# Side-chain swaps in a minibinder against an Oceanobacillus YvlB protein

The target was the YvlB N-terminal domain-containing protein from Oceanobacillus.

Target sequence: MREDIRKIIESVKQGNLDVDEASQLIEALKTEPKSNNTADYLKKSLRIDIESATREDVHVKIPIKMVKTMLKLGSNLMDKIPASVHYSSEIDMNVVIHAIDNEIEGTIIEVDSNKGDVIVISIK

Starting binder sequence: DDGEALFLLFILMYIFFERLQRRDIDGSRELERAFERLERAVDAADDDDEDAEEEVVDLAAEFFSKVMRYLRRRRRQ

This is the structural model for those sequences.
């Protein structure tokens, strides 16, 4: 069994990932190969591309090392900042988090928002 | 979960910071310096180096606080 699929199944068994989230992540695996080199994966970036007919486009790259470091140290950071900012999102960020945990690259999420925006999240 | 909530907050702050750099160069200068310090600290941090990890946490909190302060000022105007 592919190691990346096994990690997803274990996450579901542990209650950390629901069936719909797991399905999205497995679908992403069908379209992109997994990186076999962890050091090379840390050099990649999480990319967020939002194209909007009515607002400015967004094109953001965040180094994977930065993302993983923030995830690792997140509880320590929460002790030092005020109450979290409330944000409502059409994107299930758990899919992205689990893709990073399984070192998946390529297009992770592609969604059309109900406001006519196209949102693409990828790791390249 | 606290880790997931913080990850979402970090992503939102990073998107906001990128947009701010495009629109308000003076307002973004302090945020750019704070982000660059954070970026260097993350690049330098080895696994299990508690001093390096503590510095990353301190600089991340500073960056988030500066972003939040900027947002509060804009909402009052």
């Amino acid at each position: 069994m592919r190691e990346d699929i096994r990690k997803i199944i274990e996450s579901v068994k542990q209650g950390n990932l629901d069936v719909d989230e797991a399905s999205q992540l497995i679908e992403a695996l069908k379209t992109e190969p997994k990186s076999n080199n962890t050091a090379d994966y840390l050099k990649k970036s999480l990319r967020i591309d939002i194209e909007s007919a009515t607002r400015e486009d967004v094109h953001v790259k965040i180094p994977i090392k930065m993302v993983k470091t923030m995830l690792k140290l997140g509880s320590n950071l929460m002790d030092k900042i005020p109450a979290s900012v409330h944000y409502s999102s059409e994107i299930d960020m758990n899919v992205v988090i689990h893709a990073i945990d399984n070192e998946i690259e390529g297009t992770i999420i592609e969604v059309d928002s109900n406001k006519g925006d196209v949102i693409v999240i990828s790791i390249k | 979960d606290d880790g997931e909530a913080l990850f979402l907050l970090f992503i939102l702050m990073y998107i906001f910071f990128e947009r701010l750099q495009r629109r308000d160069i003076d307002g973004s200068r302090e945020l750019e310096r704070a982000f660059e310090r954070l970026e260097r600290a993350v690049d330098a941090a080895d696994d299990d180096d508690e001093d390096a990890e503590e510095e990353v946490v301190d600089l991340a909190a500073e960056f988030f606080s500066k972003v939040m302060r900027y947002l509060r000022r804009r909402r009052r105007q």

All structures and binding outcomes described here were predicted by computation, and none was measured experimentally.

## F7I

F7I left computed binding about level with the starting design, which remained the reference for comparison. In the binder's first helix, Phe7 lay against the target's Val67, Leu71, Met93, Val96 and Ile97. Isoleucine reached all but Val96, suggesting that this hydrophobic patch did not require an aromatic ring.

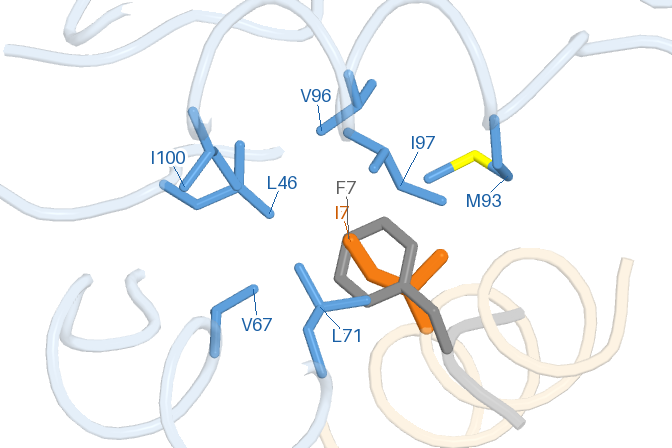
F7I, with the old side chain in gray, the new one in orange, and target residues including Val67, Leu71 and Met93 in blue. These views use one predicted model apiece and draw its polar contacts as dashes; the text goes by what most predictions agree on, which may be fewer bonds.

## F7I + V57A

The calculation was indifferent to F7I + V57A, and the reference stood. Binder Ile7 again fell short of target Val96. In the third helix, alanine kept valine's contacts with target Leu73 and Lys80 but lost Asn76. Binder Glu54 gained a hydrogen bond to that asparagine and a salt bridge to target Lys80, possibly compensating.

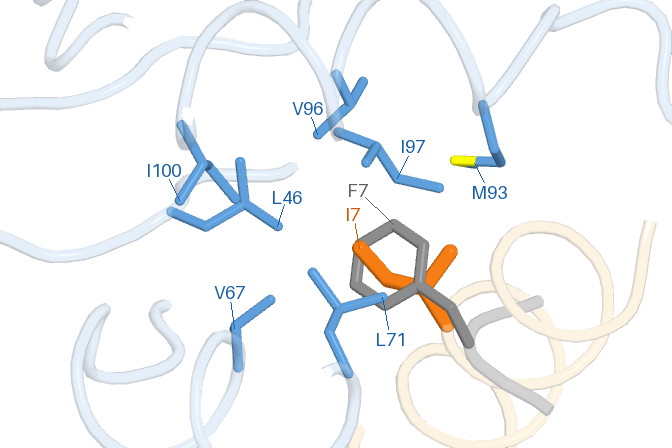
The F7I swap among target Val67, Leu71, Met93 and Val96.

## F7I + Y14W

F7I + Y14W was predicted to be harmless but offered no gain, so it was not kept. Binder Ile7 behaved as before. In the first helix, Trp14 preserved tyrosine's hydrogen bond to the backbone of target Lys61, while its packing moved from Val60, Lys61 and Ile62 to Ile62, Pro63 and Met66. The larger ring apparently made an even trade.

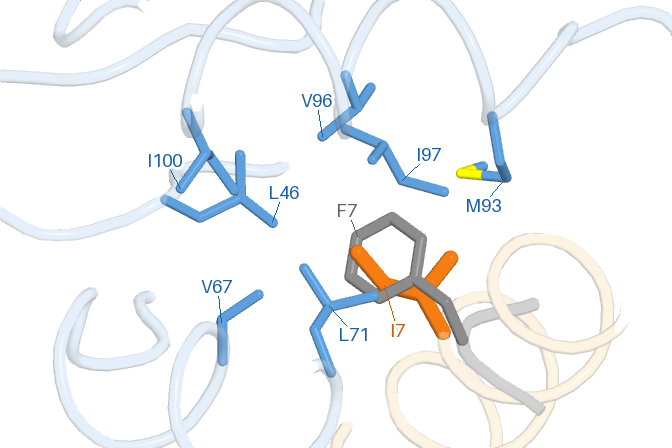
F7I beside target Leu46, Val67, Met93 and Ile97.

## E4G + L12R

Computed binding hardly moved with E4G + L12R, leaving the reference unchanged. Both swaps lay in the first helix. Glu4 had only grazed target Asn94 and Ile97, and glycine only grazed Met93. Arg12 rested on target Tyr87 as leucine had, perhaps because arginine's long hydrocarbon stem can stand in for a nonpolar side chain.

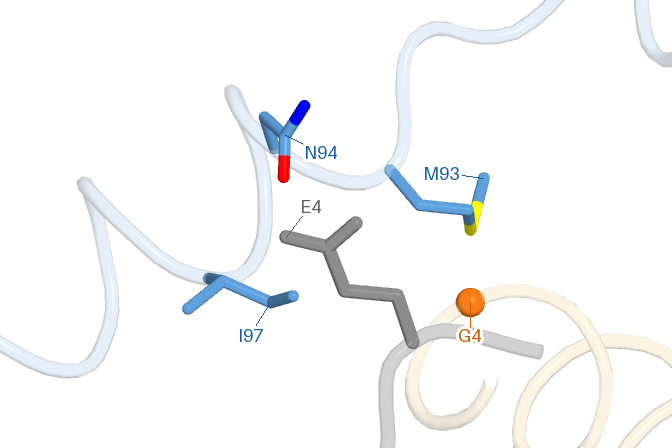
E4G near target Met93, Asn94 and Ile97.

## E4N + R19L

E4N + R19L was neither favored nor disfavored by the calculation and was set aside. Neither new first-helix residue touched the target consistently, whereas Arg19 had met target Val58. The binder also shifted: its Leu6 left target Gly74, Leu77 and Met78 for Met93 and Val96, and its Leu8 picked up Met78. One set of hydrophobic contacts seemingly replaced another.

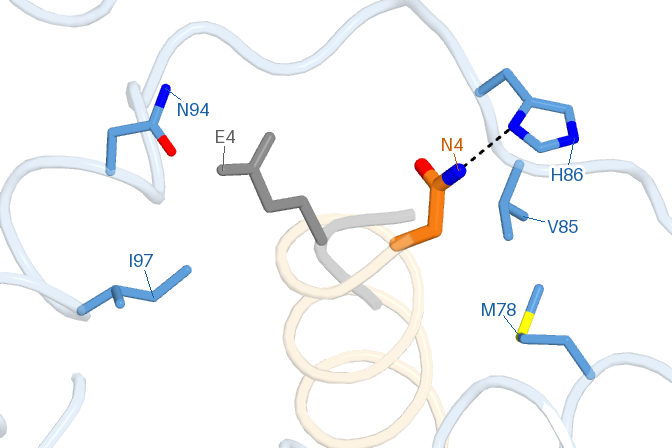
E4N with target Met78, Val85, His86, Asn94 and Ile97.

## L6A + F16Q

Computed binding went up with L6A + F16Q, and this mutant became the reference. In the first helix, Ala6 kept leucine's contacts with target Gly74 and Met78 but gave up Leu77, while binder Asp2 reached target Ser75. Binder position 16 had no lasting target contact before or after. A smaller residue 6 may have let the helix settle, but neither swap was tested alone.

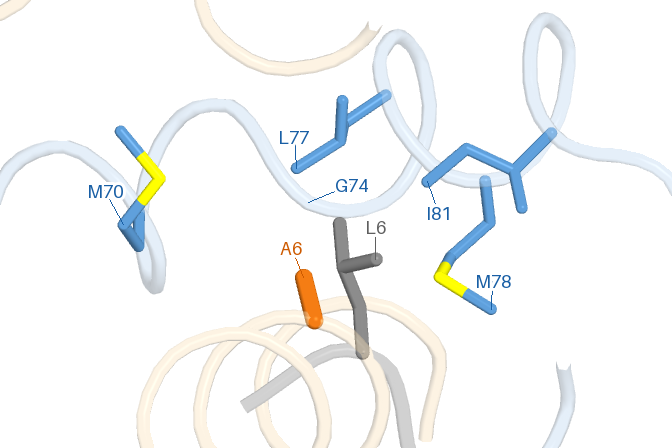
L6A beside target Gly74, Leu77 and Met78.

## L38W + V57N

L38W + V57N was expected to reduce affinity sharply and was dropped. Leu38, in the second helix, had touched target Met66 and Met70, and binder Val57 had lain against target Leu73, Asn76, Leu77 and Lys80. The mutant could not be placed reliably on the target, so its contacts were unknown. Crowding by tryptophan, or a polar asparagine against leucines, could have been responsible.

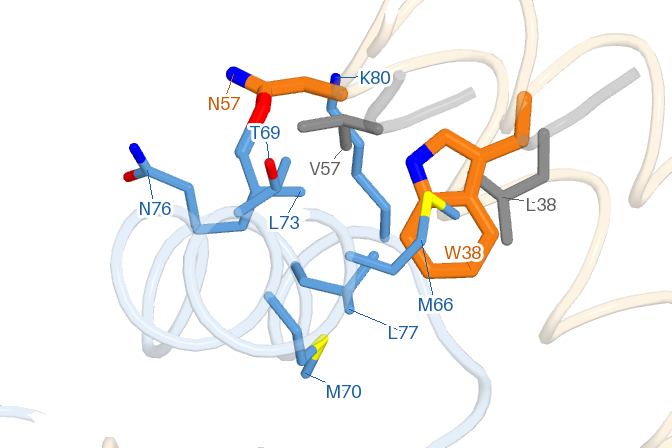
L38W + V57N with target Met66, Met70, Leu73 and Leu77.

## F7L

The calculation favored F7L, which was carried into the reference. Leucine held on to target Val67, Leu71 and Met93 and released Leu46, Val96 and Ile97. Elsewhere, binder Asp2 reached target Met78, binder Ile11 reached target Met93, and binder Arg22 hydrogen-bonded to the backbone of target Asp57. Isoleucine had made no difference in the earlier background, so leucine's shape may have mattered as well as its size.

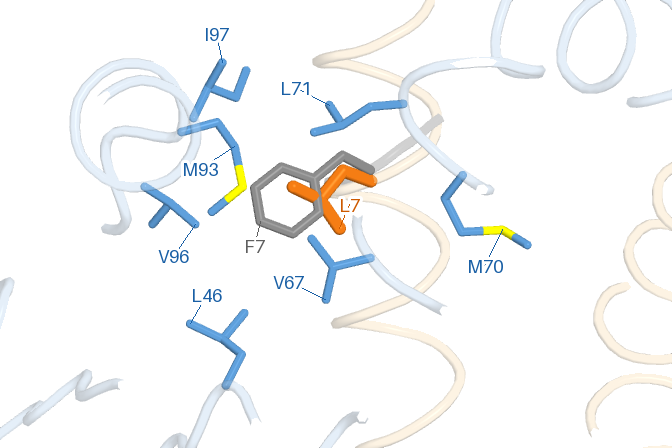
F7L among target Val67, Leu71, Met93 and Val96.

## Y14R + I15V

Y14R + I15V was expected to enhance affinity, and both swaps joined the reference. These first-helix positions faced the target's strands. Arg14 lay on target Val60 and Ile62 just as tyrosine had, while Val15 kept target Val58 and exchanged Val60 for Ile50. Binder Glu18 gained target Val58, and binder Phe35 lost target Met66. The pair may have seated the helix better against the strands, though their contributions could not be separated.

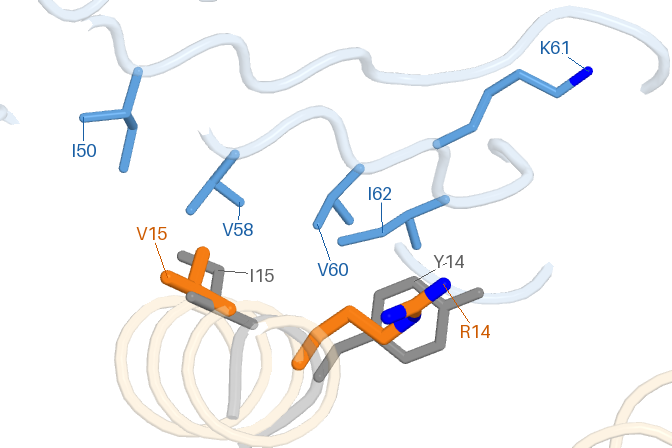
Y14R + I15V facing target Ile50, Val58, Val60 and Ile62.

## L8V + D47P

L8V + D47P made little difference to computed binding and was not retained. In the first helix, Val8 kept target Met93 but lost Ser89. In a binder loop, proline removed the salt bridge and backbone hydrogen bond that Asp47 had made with target Lys72. Neighboring binder Asp48 formed a salt bridge with that lysine instead, which probably cushioned the loss.

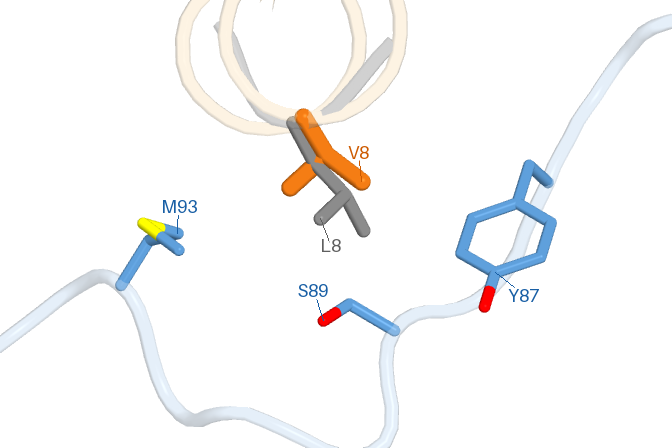
L8V near target Tyr87, Ser89 and Met93.

## D2P + E4A

Predicted affinity held steady with D2P + E4A, and so did the reference. At the start of the first helix, Pro2 still touched target Ser75 but lost aspartate's hydrogen bond to it and the contact with Met78. Ala4 gave up most of glutamate's packing against target Met93 and Ile97, yet also removed a negative charge near target Asp92. Reduced repulsion may have offset the lost contacts.

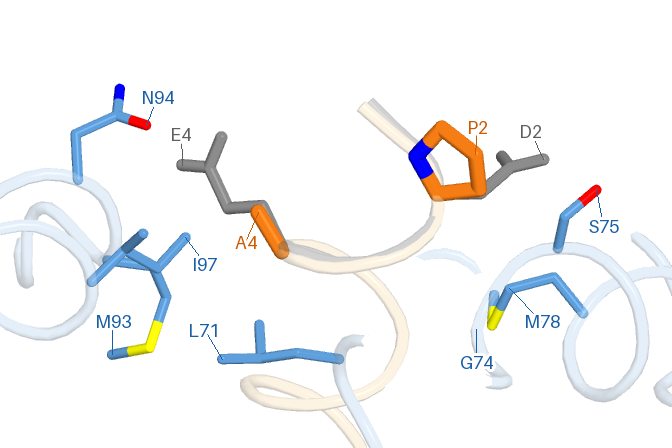
D2P + E4A with target Ser75, Met78, Met93 and Ile97.

## L7N + L8E

Computed binding went down with L7N + L8E, so the reference kept both leucines. Binder Asn7 hydrogen-bonded to the backbone of target Val67 but lost Leu71, and binder Glu8 retained target Met93 but lost Ser89. Polar groups must shed water to enter a hydrophobic patch, and the new hydrogen bond probably did not repay that cost for the pair.

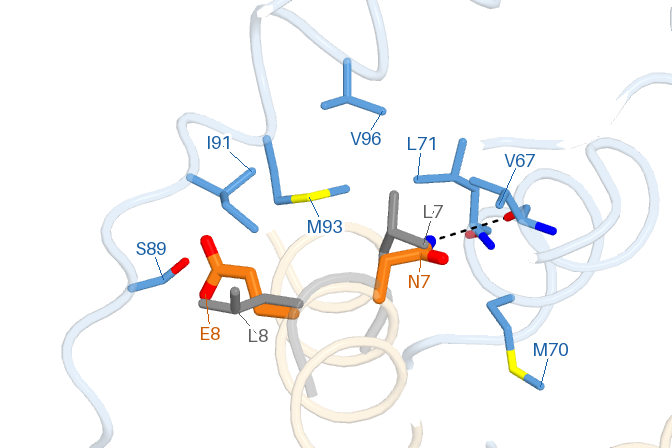
L7N + L8E among target Val67, Leu71, Ser89 and Met93.

## L38P

L38P was strongly disfavored by the calculation and was discarded. Proline still touched target Met66, as leucine had, but other contacts rearranged: binder Val42 lost target Thr69, and binder Asp2 lost target Met78 and its hydrogen bond to Ser75. Proline cannot donate the backbone hydrogen bond that a helix relies on, so distortion of the second helix was a likely cause.

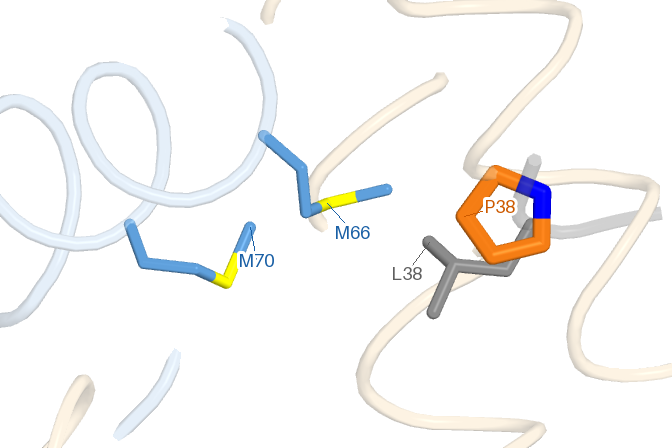
L38P beside target Met66 and Met70.

## F10L + S65I

F10L + S65I was predicted to be helpful and became the reference. In the first helix, Leu10 preserved phenylalanine's contacts with target Ile62, Met66 and Met70. In the third, Ile65 reached target Pro82, where serine had made no stable contact. Binder Leu9, Ile11 and Met13 gained target Met78, Leu46 and Tyr87, respectively, although binder Ala6 lost target Gly74 and Met78. The new hydrophobic packing plausibly explained the gain, with credit going to the pair.

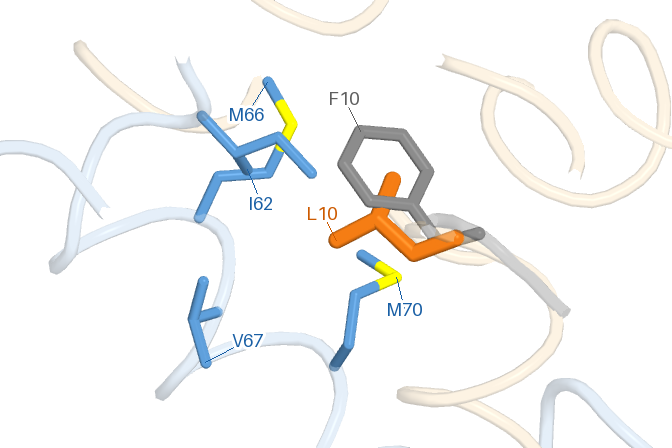
F10L among target Ile62, Met66, Val67 and Met70.

## L12R + A45L

The calculation rated L12R + A45L about equal to the reference, which stayed. Binder Arg12 added a hydrogen bond to target Tyr87, but binder Leu9 and Met13 lost contact with that tyrosine, possibly cancelling the benefit. Binder loop residue 45 bonded to target Lys65 through its backbone, which leucine did just as alanine had.

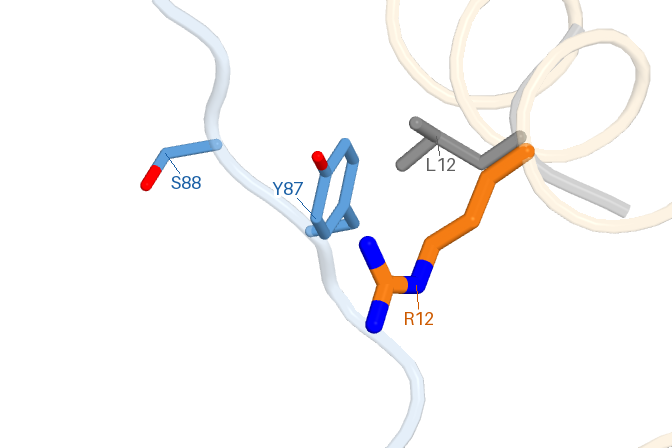
L12R next to target Tyr87 and Ser88.

## D2A

D2A was predicted to be neutral and was not adopted. Alanine stayed against target Ser75 but lost the hydrogen bond to it, along with the contacts to Gly74 and Met78. Binder Ala6 regained that methionine. A hydrogen bond at the tip of a helix often competes with water, which may explain why this one was dispensable.

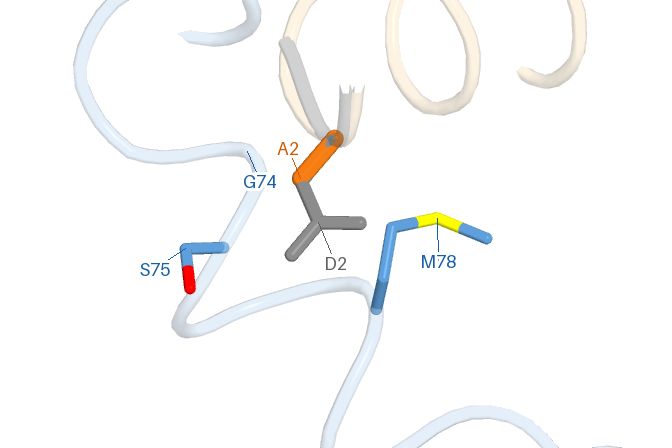
D2A beside target Gly74, Ser75 and Met78.

## G3L + E18L

Computed binding fell steeply with G3L + E18L, and the mutant was rejected. In the first helix, Leu3 pressed against target Leu71, which glycine had only brushed, while Leu18 kept target Val60 but lost Val58. Binder Leu7 moved from target Val67 to Val96, and binder Ala45 lost its backbone hydrogen bond to target Lys65. Added bulk at position 3 might have displaced the helix, but the contacts did not clearly account for so large a drop.

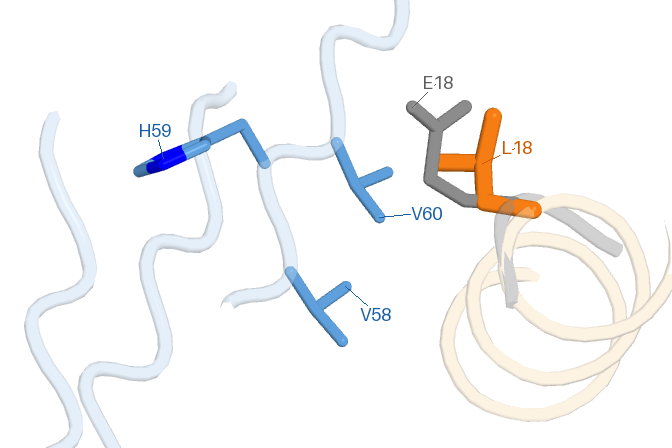
E18L facing target Val58, His59 and Val60.

## D2A + F35Y

D2A + F35Y was expected to leave affinity much the same, so the reference held. Binder Ala2 again touched only target Ser75. In the second helix, Tyr35 met target Met66 as phenylalanine had. Its added hydroxyl formed no hydrogen bond with the target and presumably had little to contribute.

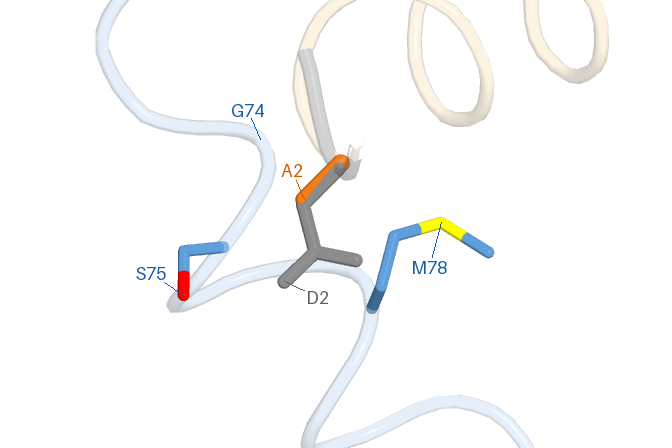
The D2A swap with target Gly74, Ser75 and Met78.

## D2A + E32Q

No clear change in computed binding followed D2A + E32Q, and neither swap was kept. Binder Ala2 once more retained target Ser75 without the hydrogen bond. Residue 32, in the second helix, had no persistent target partner as either glutamate or glutamine, so its charge probably mattered little.

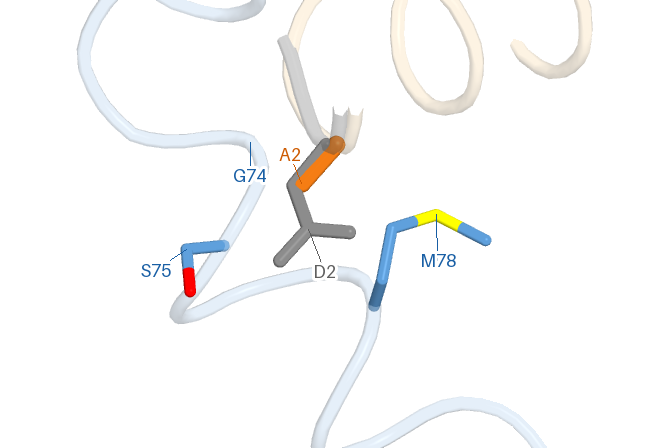
D2A near target Gly74, Ser75 and Met78.

## The resulting design

The best design overall carried L6A + F7L + F10L + Y14R + I15V + F16Q + S65I. Its computed binding was far better than that of the starting design, and its interface was predicted with confidence.

Final binder sequence: DDGEAALLLLILMRVQFERLQRRDIDGSRELERAFERLERAVDAADDDDEDAEEEVVDLAAEFFIKVMRYLRRRRRQ

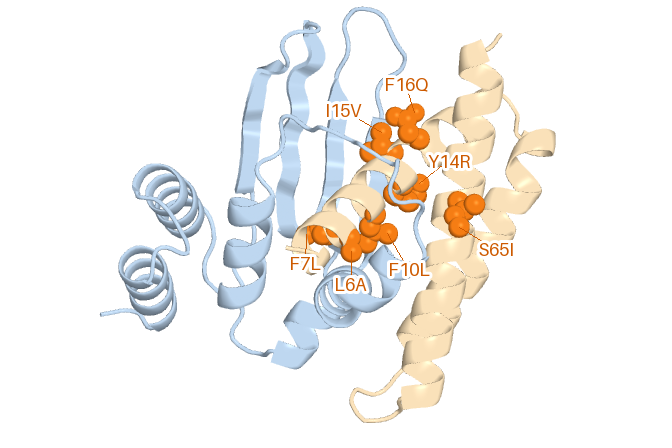
The final complex, with the target in pale blue, the binder in pale orange, and side chains that differ from the start as orange spheres.

## What this target wants from a binder

The predictions favored a largely aliphatic face on the binder's first helix. Leu7 met target Val67, Leu71 and Met93, Leu8 met target Ser89 and Met93, Leu10 met target Ile62, Met66 and Met70, and Ile11 met target Leu46, Ile48 and Met93. Leucine was preferred to phenylalanine at position 7, the only gain traced to a single swap. A small Ala6 was favored together with Gln16, as was Arg14 with Val15 against the target's strands.

On the second helix, hydrophobic Phe35, Leu38 and Val42 gathered around target Met66. On the third, nonpolar Val56, Val57, Ala60, Phe64, Ile65 and Met68 covered a surface including target Leu73, Leu77, Ile81, Pro82 and Val85. Acidic binder residues matched the target's lysines, with Asp47 and Glu53 at Lys72 and Asp58 at Lys80. Binder positions 2, 4, 12 and 32 tolerated the swaps tried.

The predictions argued against proline at binder position 38 and against making positions 7 and 8 polar together. They also strongly disfavored L38W + V57N and G3L + E18L, although neither penalty could be assigned to one swap. Overall, they favored intact helices bearing moderately sized hydrophobic side chains, and gave no sign that extra bulk alone would help.